# Mutating a nanobody against a bacterial DUF218 domain-containing protein

The target was a bacterial DUF218 domain-containing protein: MVLEGPRLEGFIVLGAPVNPQGKPGRVARLRLVHALNLWRQGGAHGYILLTGGQRPGTYISEAQAMAGYALAWAEESWGLDFRVHLTTRLIVEENSLNTAASARNTLVLVQDLSLKEVGLVSDSLHMRRAHHLFRRHFRHHPINLYPLPVPGVLKHYWQNRRYLWLSKMALREGGAWLKLLGHRALFWRRGLR

The starting nanobody, numbered sequentially along its chain, was: QVQLQESGGGLVQPGGSLRLSCAASGFTISKYFMSWVRQAPEKGLEWVSTINKDGDPGYYKDSVKGRFTVSRDNAKNTLYLQMNSLKPEDAAQYYCARERVRVASNPGEAKPLRGQGTQVTVSS

Predicted structure:
Amino acid sequence: MVLEGPRLEGFIVLGAPVNPQGKPGRVARLRLVHALNLWRQGGAHGYILLTGGQRPGTYISEAQAMAGYALAWAEESWGLDFRVHLTTRLIVEENSLNTAASARNTLVLVQDLSLKEVGLVSDSLHMRRAHHLFRRHFRHHPINLYPLPVPGVLKHYWQNRRYLWLSKMALREGGAWLKLLGHRALFWRRGLR
Amino acid sequence: QVQLQESGGGLVQPGGSLRLSCAASGFTISKYFMSWVRQAPEKGLEWVSTINKDGDPGYYKDSVKGRFTVSRDNAKNTLYLQMNSLKPEDAAQYYCARERVRVASNPGEAKPLRGQGTQVTVSS
Repeated sequence: MVLEGPRLEGFIVLGAPVNPQGKPGRVARLRLVHALNLWRQGGAHGYILLTGGQRPGTYISEAQAMAGYALAWAEESWGLDFRVHLTTRLIVEENSLNTAASARNTLVLVQDLSLKEVGLVSDSLHMRRAHHLFRRHFRHHPINLYPLPVPGVLKHYWQNRRYLWLSKMALREGGAWLKLLGHRALFWRRGLR
Repeated sequence: QVQLQESGGGLVQPGGSLRLSCAASGFTISKYFMSWVRQAPEKGLEWVSTINKDGDPGYYKDSVKGRFTVSRDNAKNTLYLQMNSLKPEDAAQYYCARERVRVASNPGEAKPLRGQGTQVTVSS
């Protein structure tokens, strides 16, 4: 039995590096399509908040690249009417160069829109750290944050024999966790004495 | 006043090429997602291509991918659609459009805007 959850008023989609053509890479595309499908299944009423800035050496922010892809994908998959509707629900947040910044900048947006029930979309490898960071920034606000992990990202890369990429992503997430834990430990020593 | 004006349509043989232009006035196109849409007689509007704000990755409907190229010249505030290898099914009234995609750092919501169109006819 699938329990019916609350209708989500917003979907935060975390960005990932863009490809050399300025389009979203595979990870960002999988996150985005998952969010679009969940958004439509819920009646297409909520906002889709795309977050991710412009990295050095690129000409487009991660959020902007996702927006262009989303509009094209919605047209091809669901037709012009849904594409037009999607333009009224997409919001591009492109000032965030890391996950913590995305949490801060999307919190402002969620508050400005008075959203209470918000999903956080990321892949399984990143979700635990992303959810931790977002909860830390959201916790003193009347906003319920729901993790919405993208199914099958690891299976997809395994089936496509991208084993080096999988190892790189696992090491990157482990390193990001160690940095976060180290920063907290240092902060606690300085702040609690 | 805020306005879009398309030009460059005309009659072309199958396999031929045309370049459509869309001049914008009253706003800066580099701040918006811009699109080309088309309408053939007795058919609904069909999306053709989109170009993102600030940058140039183009997105295309599958039926025109590889044949059409969207671009813009921000200094001239003008959007372009290069159409190559034209087919009879490409014959339509072509419109450029400003998309209604909101950017978080800009509290104003963009209104949808479309020009009056330019006719492309493909005949043998």

All structures and binding effects were computed rather than measured.

## Tyrosine 59 to histidine

For the tyrosine 59 to histidine variant, the result was a large loss of predicted binding relative to the starting design. In CDR2, Tyr59 had rested against target Lys23, Gly68, Tyr69 and Ala72 and hydrogen-bonded to the Ala65 backbone. The variant could not be placed reliably, perhaps because the smaller ring could not span that surface.

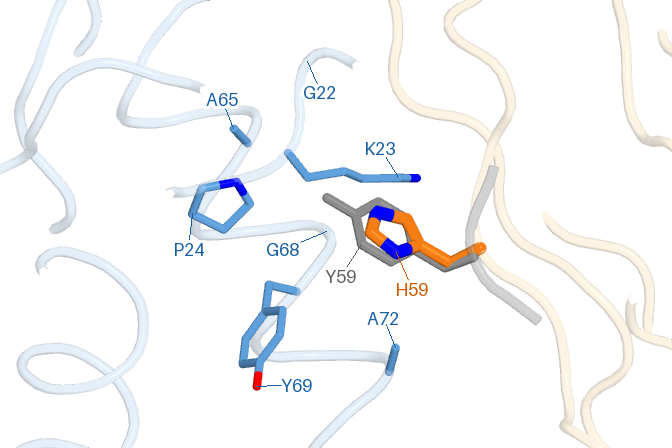
Tyrosine 59 to histidine near target Lys23, Gly68 and Tyr69, with the old side chain gray, the new orange and the target blue. The close-ups each come from a single predicted structure, whose polar contacts are dashed; the text goes by what most predictions agree on, which may be fewer bonds.

## Serine 105 to glycine

Mutating serine 105 to glycine made predicted binding little different. Ser105, in CDR3, had only grazed target Asn95, so it probably contributed little. Glycine made no lasting contact, and contacts with target Glu75 and Thr87 lapsed elsewhere. Serine was retained.

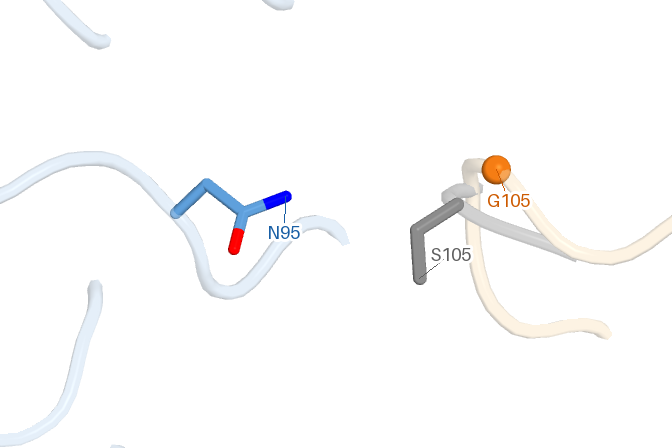
Serine 105 to glycine beside target Asn95.

## Proline 57 to threonine

Predicted affinity after mutating proline 57 to threonine stood below that of the starting design. Pro57, in CDR2, had lain against target Gly22 and Lys23. Threonine found no stable partner and the nanobody sat differently, suggesting that this packing helped to orient it.

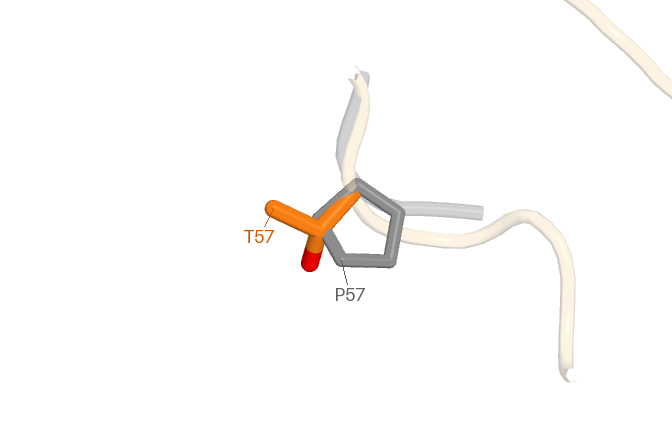
Proline 57 to threonine, with the old binder laid onto the new pose and no target residue near enough to draw.

## Phenylalanine 33 to aspartate and lysine 53 to tyrosine

Checked in silico, phenylalanine 33 to aspartate with lysine 53 to tyrosine looked like a severe downgrade. Phe33, in CDR1, had covered target Gln64 and Ala67, while Lys53, in CDR2, had engaged Gln64 and formed a salt bridge with Glu94. No dependable complex emerged, and the loss of the ring, the positive charge or both could have been responsible.

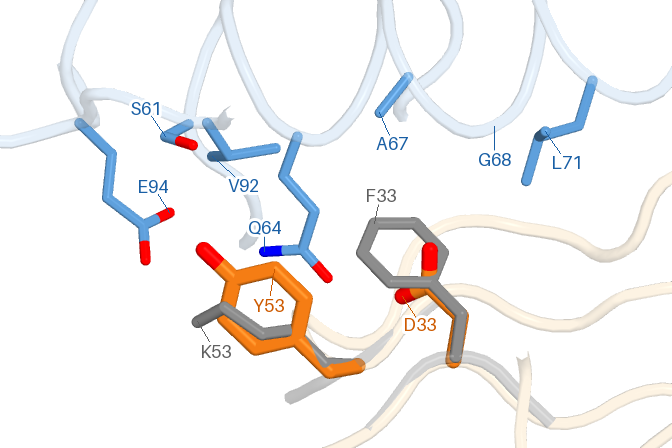
Phenylalanine 33 to aspartate and lysine 53 to tyrosine, laid onto the earlier pose near target Gln64, Ala67 and Glu94.

## Asparagine 52 to leucine

Mutating asparagine 52 to leucine was expected to improve binding. Asn52, in CDR2, had touched target Ile60 and Gln64 and hydrogen-bonded to the latter's backbone. Leucine gave up that bond, kept Ile60 and reached Gly68. Glycine leaves a helix surface exposed, and nonpolar packing there may have suited the site better than an amide did. This became the best design so far.

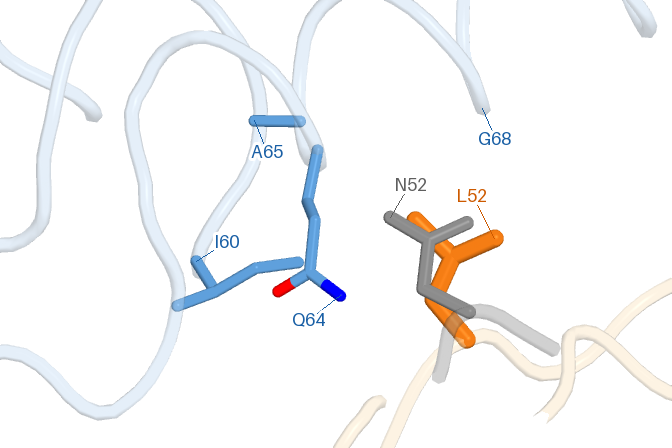
Asparagine 52 to leucine among target Ile60, Gln64 and Gly68.

## Arginine 100 to proline

The arginine 100 to proline variant showed a large gain in predicted binding over the best design so far. This CDR3 position shifted its packing from target Thr88 to Thr87. Elsewhere, binder Asp54 gained packing and hydrogen bonds with target Gln64, while binder Asp62 lost its backbone bond to Glu76. Proline restricts backbone motion, so it may have settled the loop and seated the nanobody better. The mutation was carried forward with Leu52.

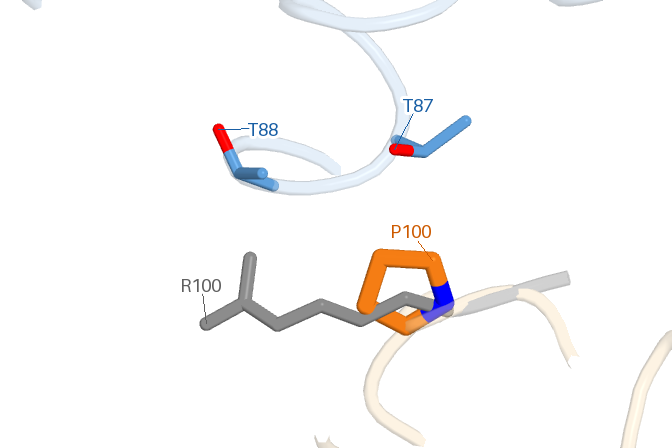
Arginine 100 to proline beside target Thr87 and Thr88.

## Aspartate 56 to tyrosine and alanine 104 to histidine

Together, aspartate 56 to tyrosine and alanine 104 to histidine made predicted binding weaker. In CDR2, Tyr56 leaned on the target's Tyr59, which aspartate had only brushed. In CDR3, His104 kept the backbone bond to target Val92 but exchanged alanine's packing against Glu93 and Leu109 for contact with Glu94 and a hydrogen bond to Asn95. The loss could not be assigned to either mutation.

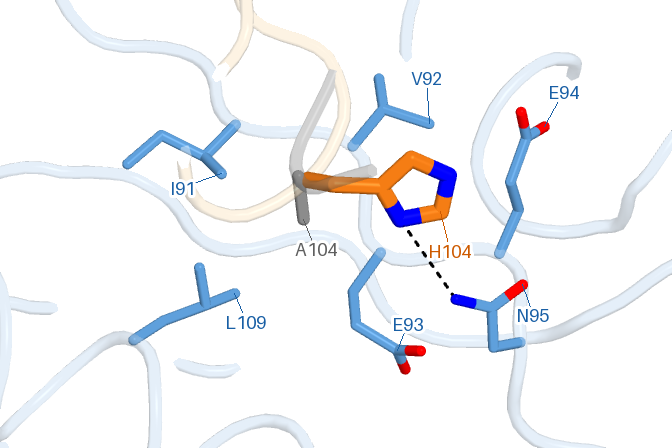
Alanine 104 to histidine near target Val92, Glu94 and Asn95.

## Alanine 104 to phenylalanine

After mutation of alanine 104 to phenylalanine, modelled affinity fell below that of the best design so far. The ring preserved alanine's contacts and added target Val108. However, binder Leu52 lost target Gln64, and binder Lys53 lost its bonds to Gln64 and Glu94. Accommodating bulk in CDR3 may have disturbed CDR2.

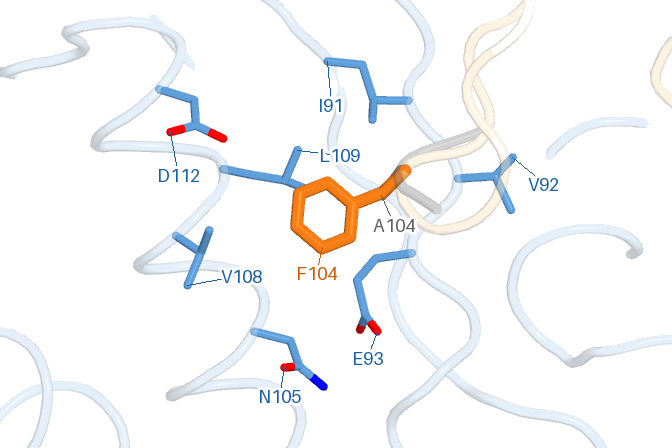
Alanine 104 to phenylalanine near target Glu93, Val108 and Leu109.

## Leucine 52 to threonine

In silico, leucine 52 to threonine looked like an even trade. Leucine had contacted target Ile60, Gln64 and Gly68 in the best design so far. Threonine kept Ile60 and Gln64, and binder Ser35 regained a hydrogen bond to target Arg83. A smaller, partly nonpolar side chain apparently sufficed, but leucine stayed.

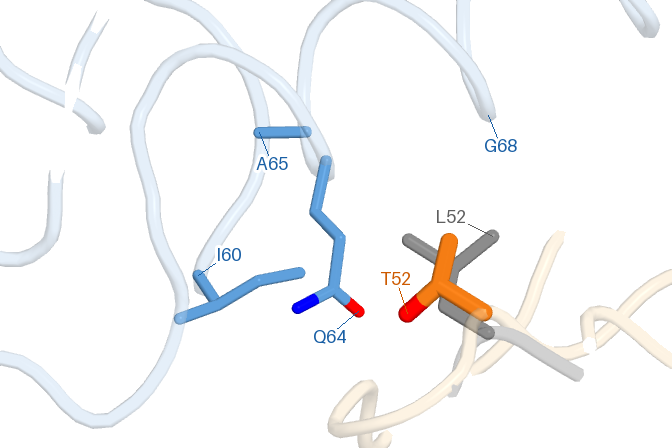
Leucine 52 to threonine among target Ile60, Gln64 and Gly68.

## Serine 35 to valine

Mutating serine 35 to valine was expected to weaken binding greatly. At this CDR1 position, both residues made only marginal contact with target Arg83, so local contacts explained little. Binder Leu52 and Lys53 lost their hold on target Gln64, suggesting that the branched side chain shifted the surrounding interface.

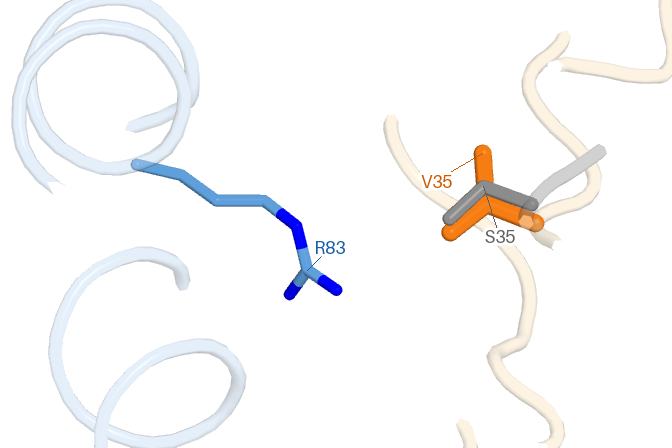
Serine 35 to valine beside target Arg83.

## Proline 100 to alanine and alanine 104 to phenylalanine

For proline 100 to alanine with alanine 104 to phenylalanine, the computed result was a loss of binding relative to the best design so far. Ala100 scarcely reached target Thr87, where proline had packed. Phe104 again added target Val108, and binder Lys53 again lost its bonds to Gln64 and Glu94. Because Phe104 alone had also been unfavorable, the cost of removing proline remained unclear.

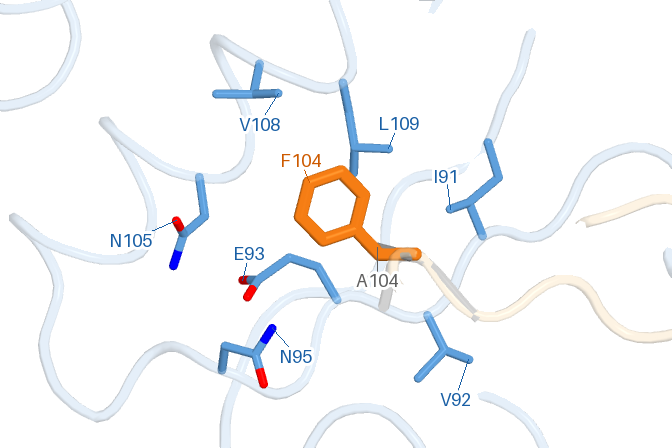
Alanine 104 to phenylalanine near target Val92, Val108 and Leu109.

## Aspartate 56 to tryptophan

Mutating aspartate 56 to tryptophan made no appreciable difference to predicted binding. Aspartate had skimmed the target's Tyr59, whereas tryptophan spread over that residue, Gln21 and Gly22. Extra contact with these loops apparently added little, and aspartate was kept.

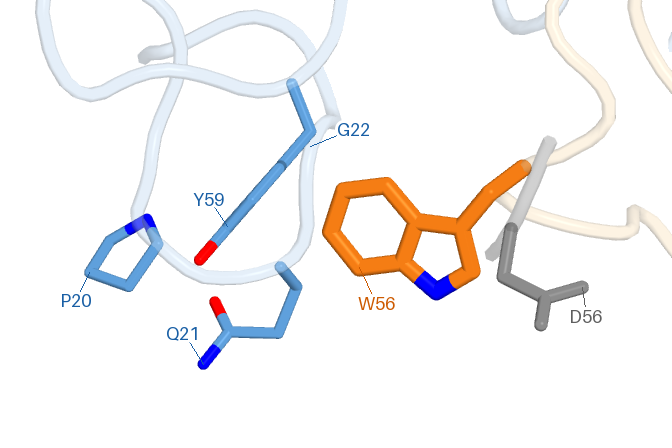
Aspartate 56 to tryptophan beside target Gln21, Gly22 and Tyr59.

## Valine 101 to tyrosine

Predicted affinity after mutating valine 101 to tyrosine stood far below that of the best design so far. Val101, in CDR3, had touched target Thr87, while tyrosine reached Val92 instead. Binder Leu52 and Lys53 lost the same interactions as with Phe104, again suggesting that a large CDR3 side chain could unseat CDR2.

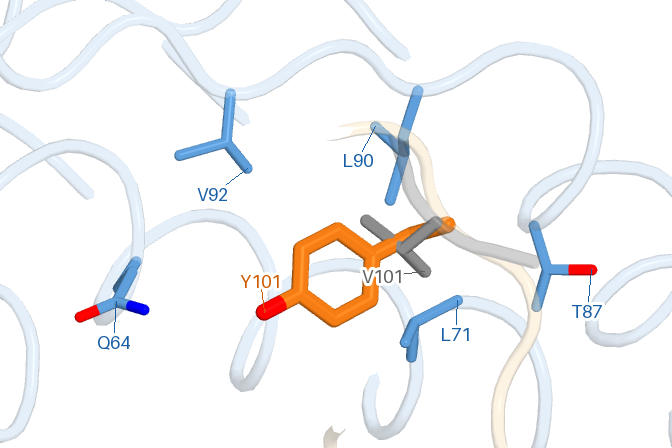
Valine 101 to tyrosine near target Thr87 and Val92.

## Lysine 53 to arginine and glycine 58 to alanine

Checked computationally, lysine 53 to arginine with glycine 58 to alanine looked like an upgrade. Arg53 preserved lysine's contacts with target Gln64 and its salt bridge to Glu94. Also in CDR2, Ala58 formed a backbone hydrogen bond to target Lys23, which glycine had hardly touched. Binder Phe33 gained target Leu71 and binder Arg102 bonded to the Thr88 backbone, although Leu52 and Pro57 lost some packing. Arginine's broader charged group or alanine's stiffer backbone could have helped, but neither was tested alone. Both were carried forward.

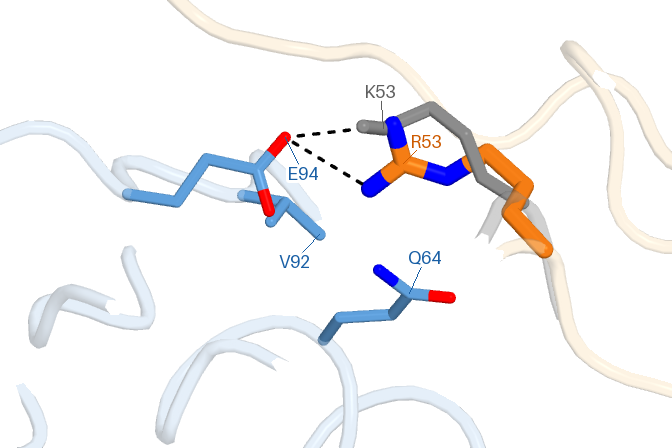
Lysine 53 to arginine near target Gln64, Val92 and Glu94.

## Proline 57 to valine and alanine 104 to phenylalanine

Proline 57 to valine with alanine 104 to phenylalanine was expected to leave binding about as it was. Valine kept target Gly22 and Ile60 and traded Tyr59 for Lys23, while Phe104 added target Asn105 and Val108. This time binder position 53 held its bonds. Valine or the newly adopted mutations may have offset the ring's earlier cost. The pair was not kept.

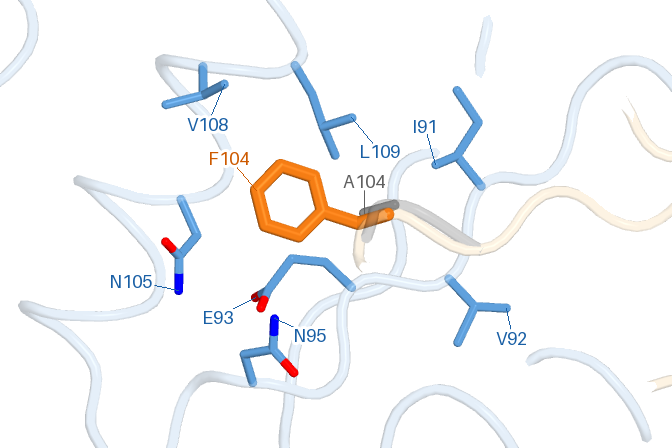
Alanine 104 to phenylalanine near target Asn105, Val108 and Leu109.

## Tyrosine 59 to arginine

The tyrosine 59 to arginine variant showed a large loss in predicted binding against the best design so far. Binder Tyr59 had still covered target Lys23, Gly68, Tyr69 and Ala72, now bonding to the Tyr69 backbone. Like histidine, arginine yielded no reliable placement, suggesting that this surface needed tyrosine's broad ring, its hydroxyl or both.

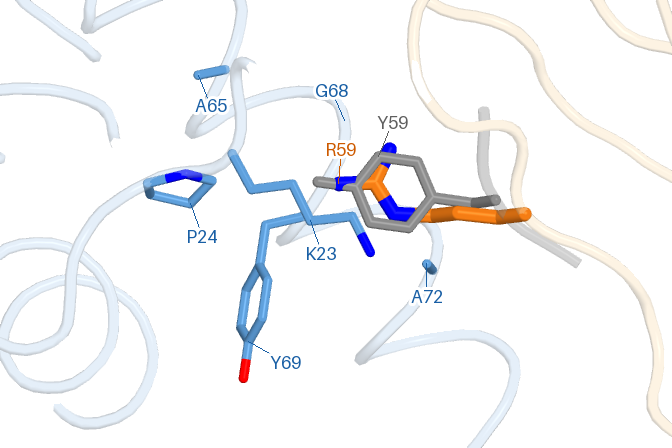
Tyrosine 59 to arginine near target Lys23, Tyr69 and Ala72.

## Aspartate 54 to asparagine

Mutating aspartate 54 to asparagine made predicted binding weaker. Asp54, in CDR2, had sat near the similarly charged target Glu94. Asparagine removed that possible repulsion and kept the hydrogen bonds to target Gln64, but lost the packing against Ile60 and Gln64. Close fit may have mattered more than the charge.

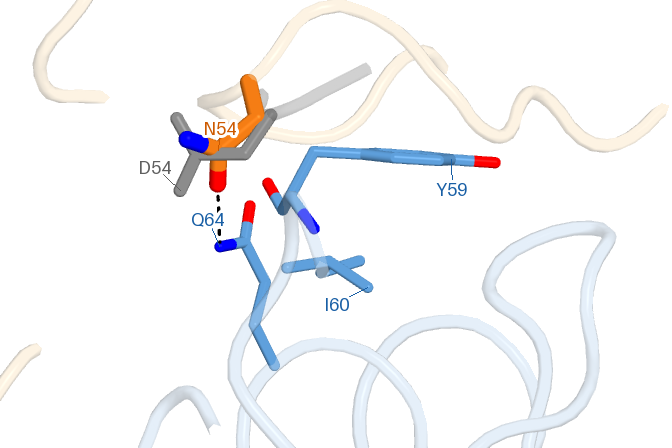
Aspartate 54 to asparagine near target Tyr59, Ile60 and Gln64.

## The final design and what this target favored

The best design overall combined asparagine 52 to leucine, lysine 53 to arginine, glycine 58 to alanine and arginine 100 to proline: QVQLQESGGGLVQPGGSLRLSCAASGFTISKYFMSWVRQAPEKGLEWVSTILRDGDPAYYKDSVKGRFTVSRDNAKNTLYLQMNSLKPEDAAQYYCAREPVRVASNPGEAKPLRGQGTQVTVSS

It was predicted to bind far better than the starting nanobody, with a confidently modelled interface.

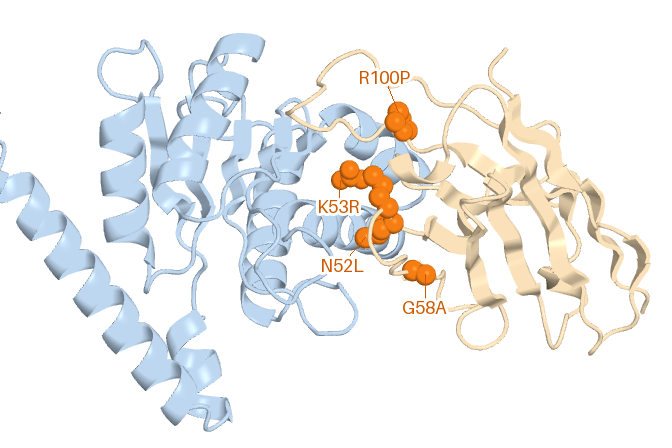
The final complex, with the target pale blue, the binder pale orange and the mutated side chains as orange spheres.

The predictions favored a binder anchored on the target helix around Gln64 and Gly68. Binder Tyr59 and Phe33 supplied aromatic packing, position 52 suited leucine or threonine, and Asp54 held Gln64. A positive residue at 53 paired with target Glu94, while Pro57 and Ala58 met the loop at Gly22 and Lys23. The binder's small, polar Ser35 joined Trp47, Thr50 and Glu99 around target Arg83.

In CDR3, the predictions favored proline at 100 and compact residues at 101 and 104, with the backbones of Arg102 and Ala104 paired to target Val92. They disfavored histidine or arginine at 59, valine at 35, threonine at 57 and asparagine at 54. Larger rings at 56, 101 or 104 brought no predicted gain, and variants that loosened the hold on target Gln64 and Glu94 together fared worse whatever contacts they added.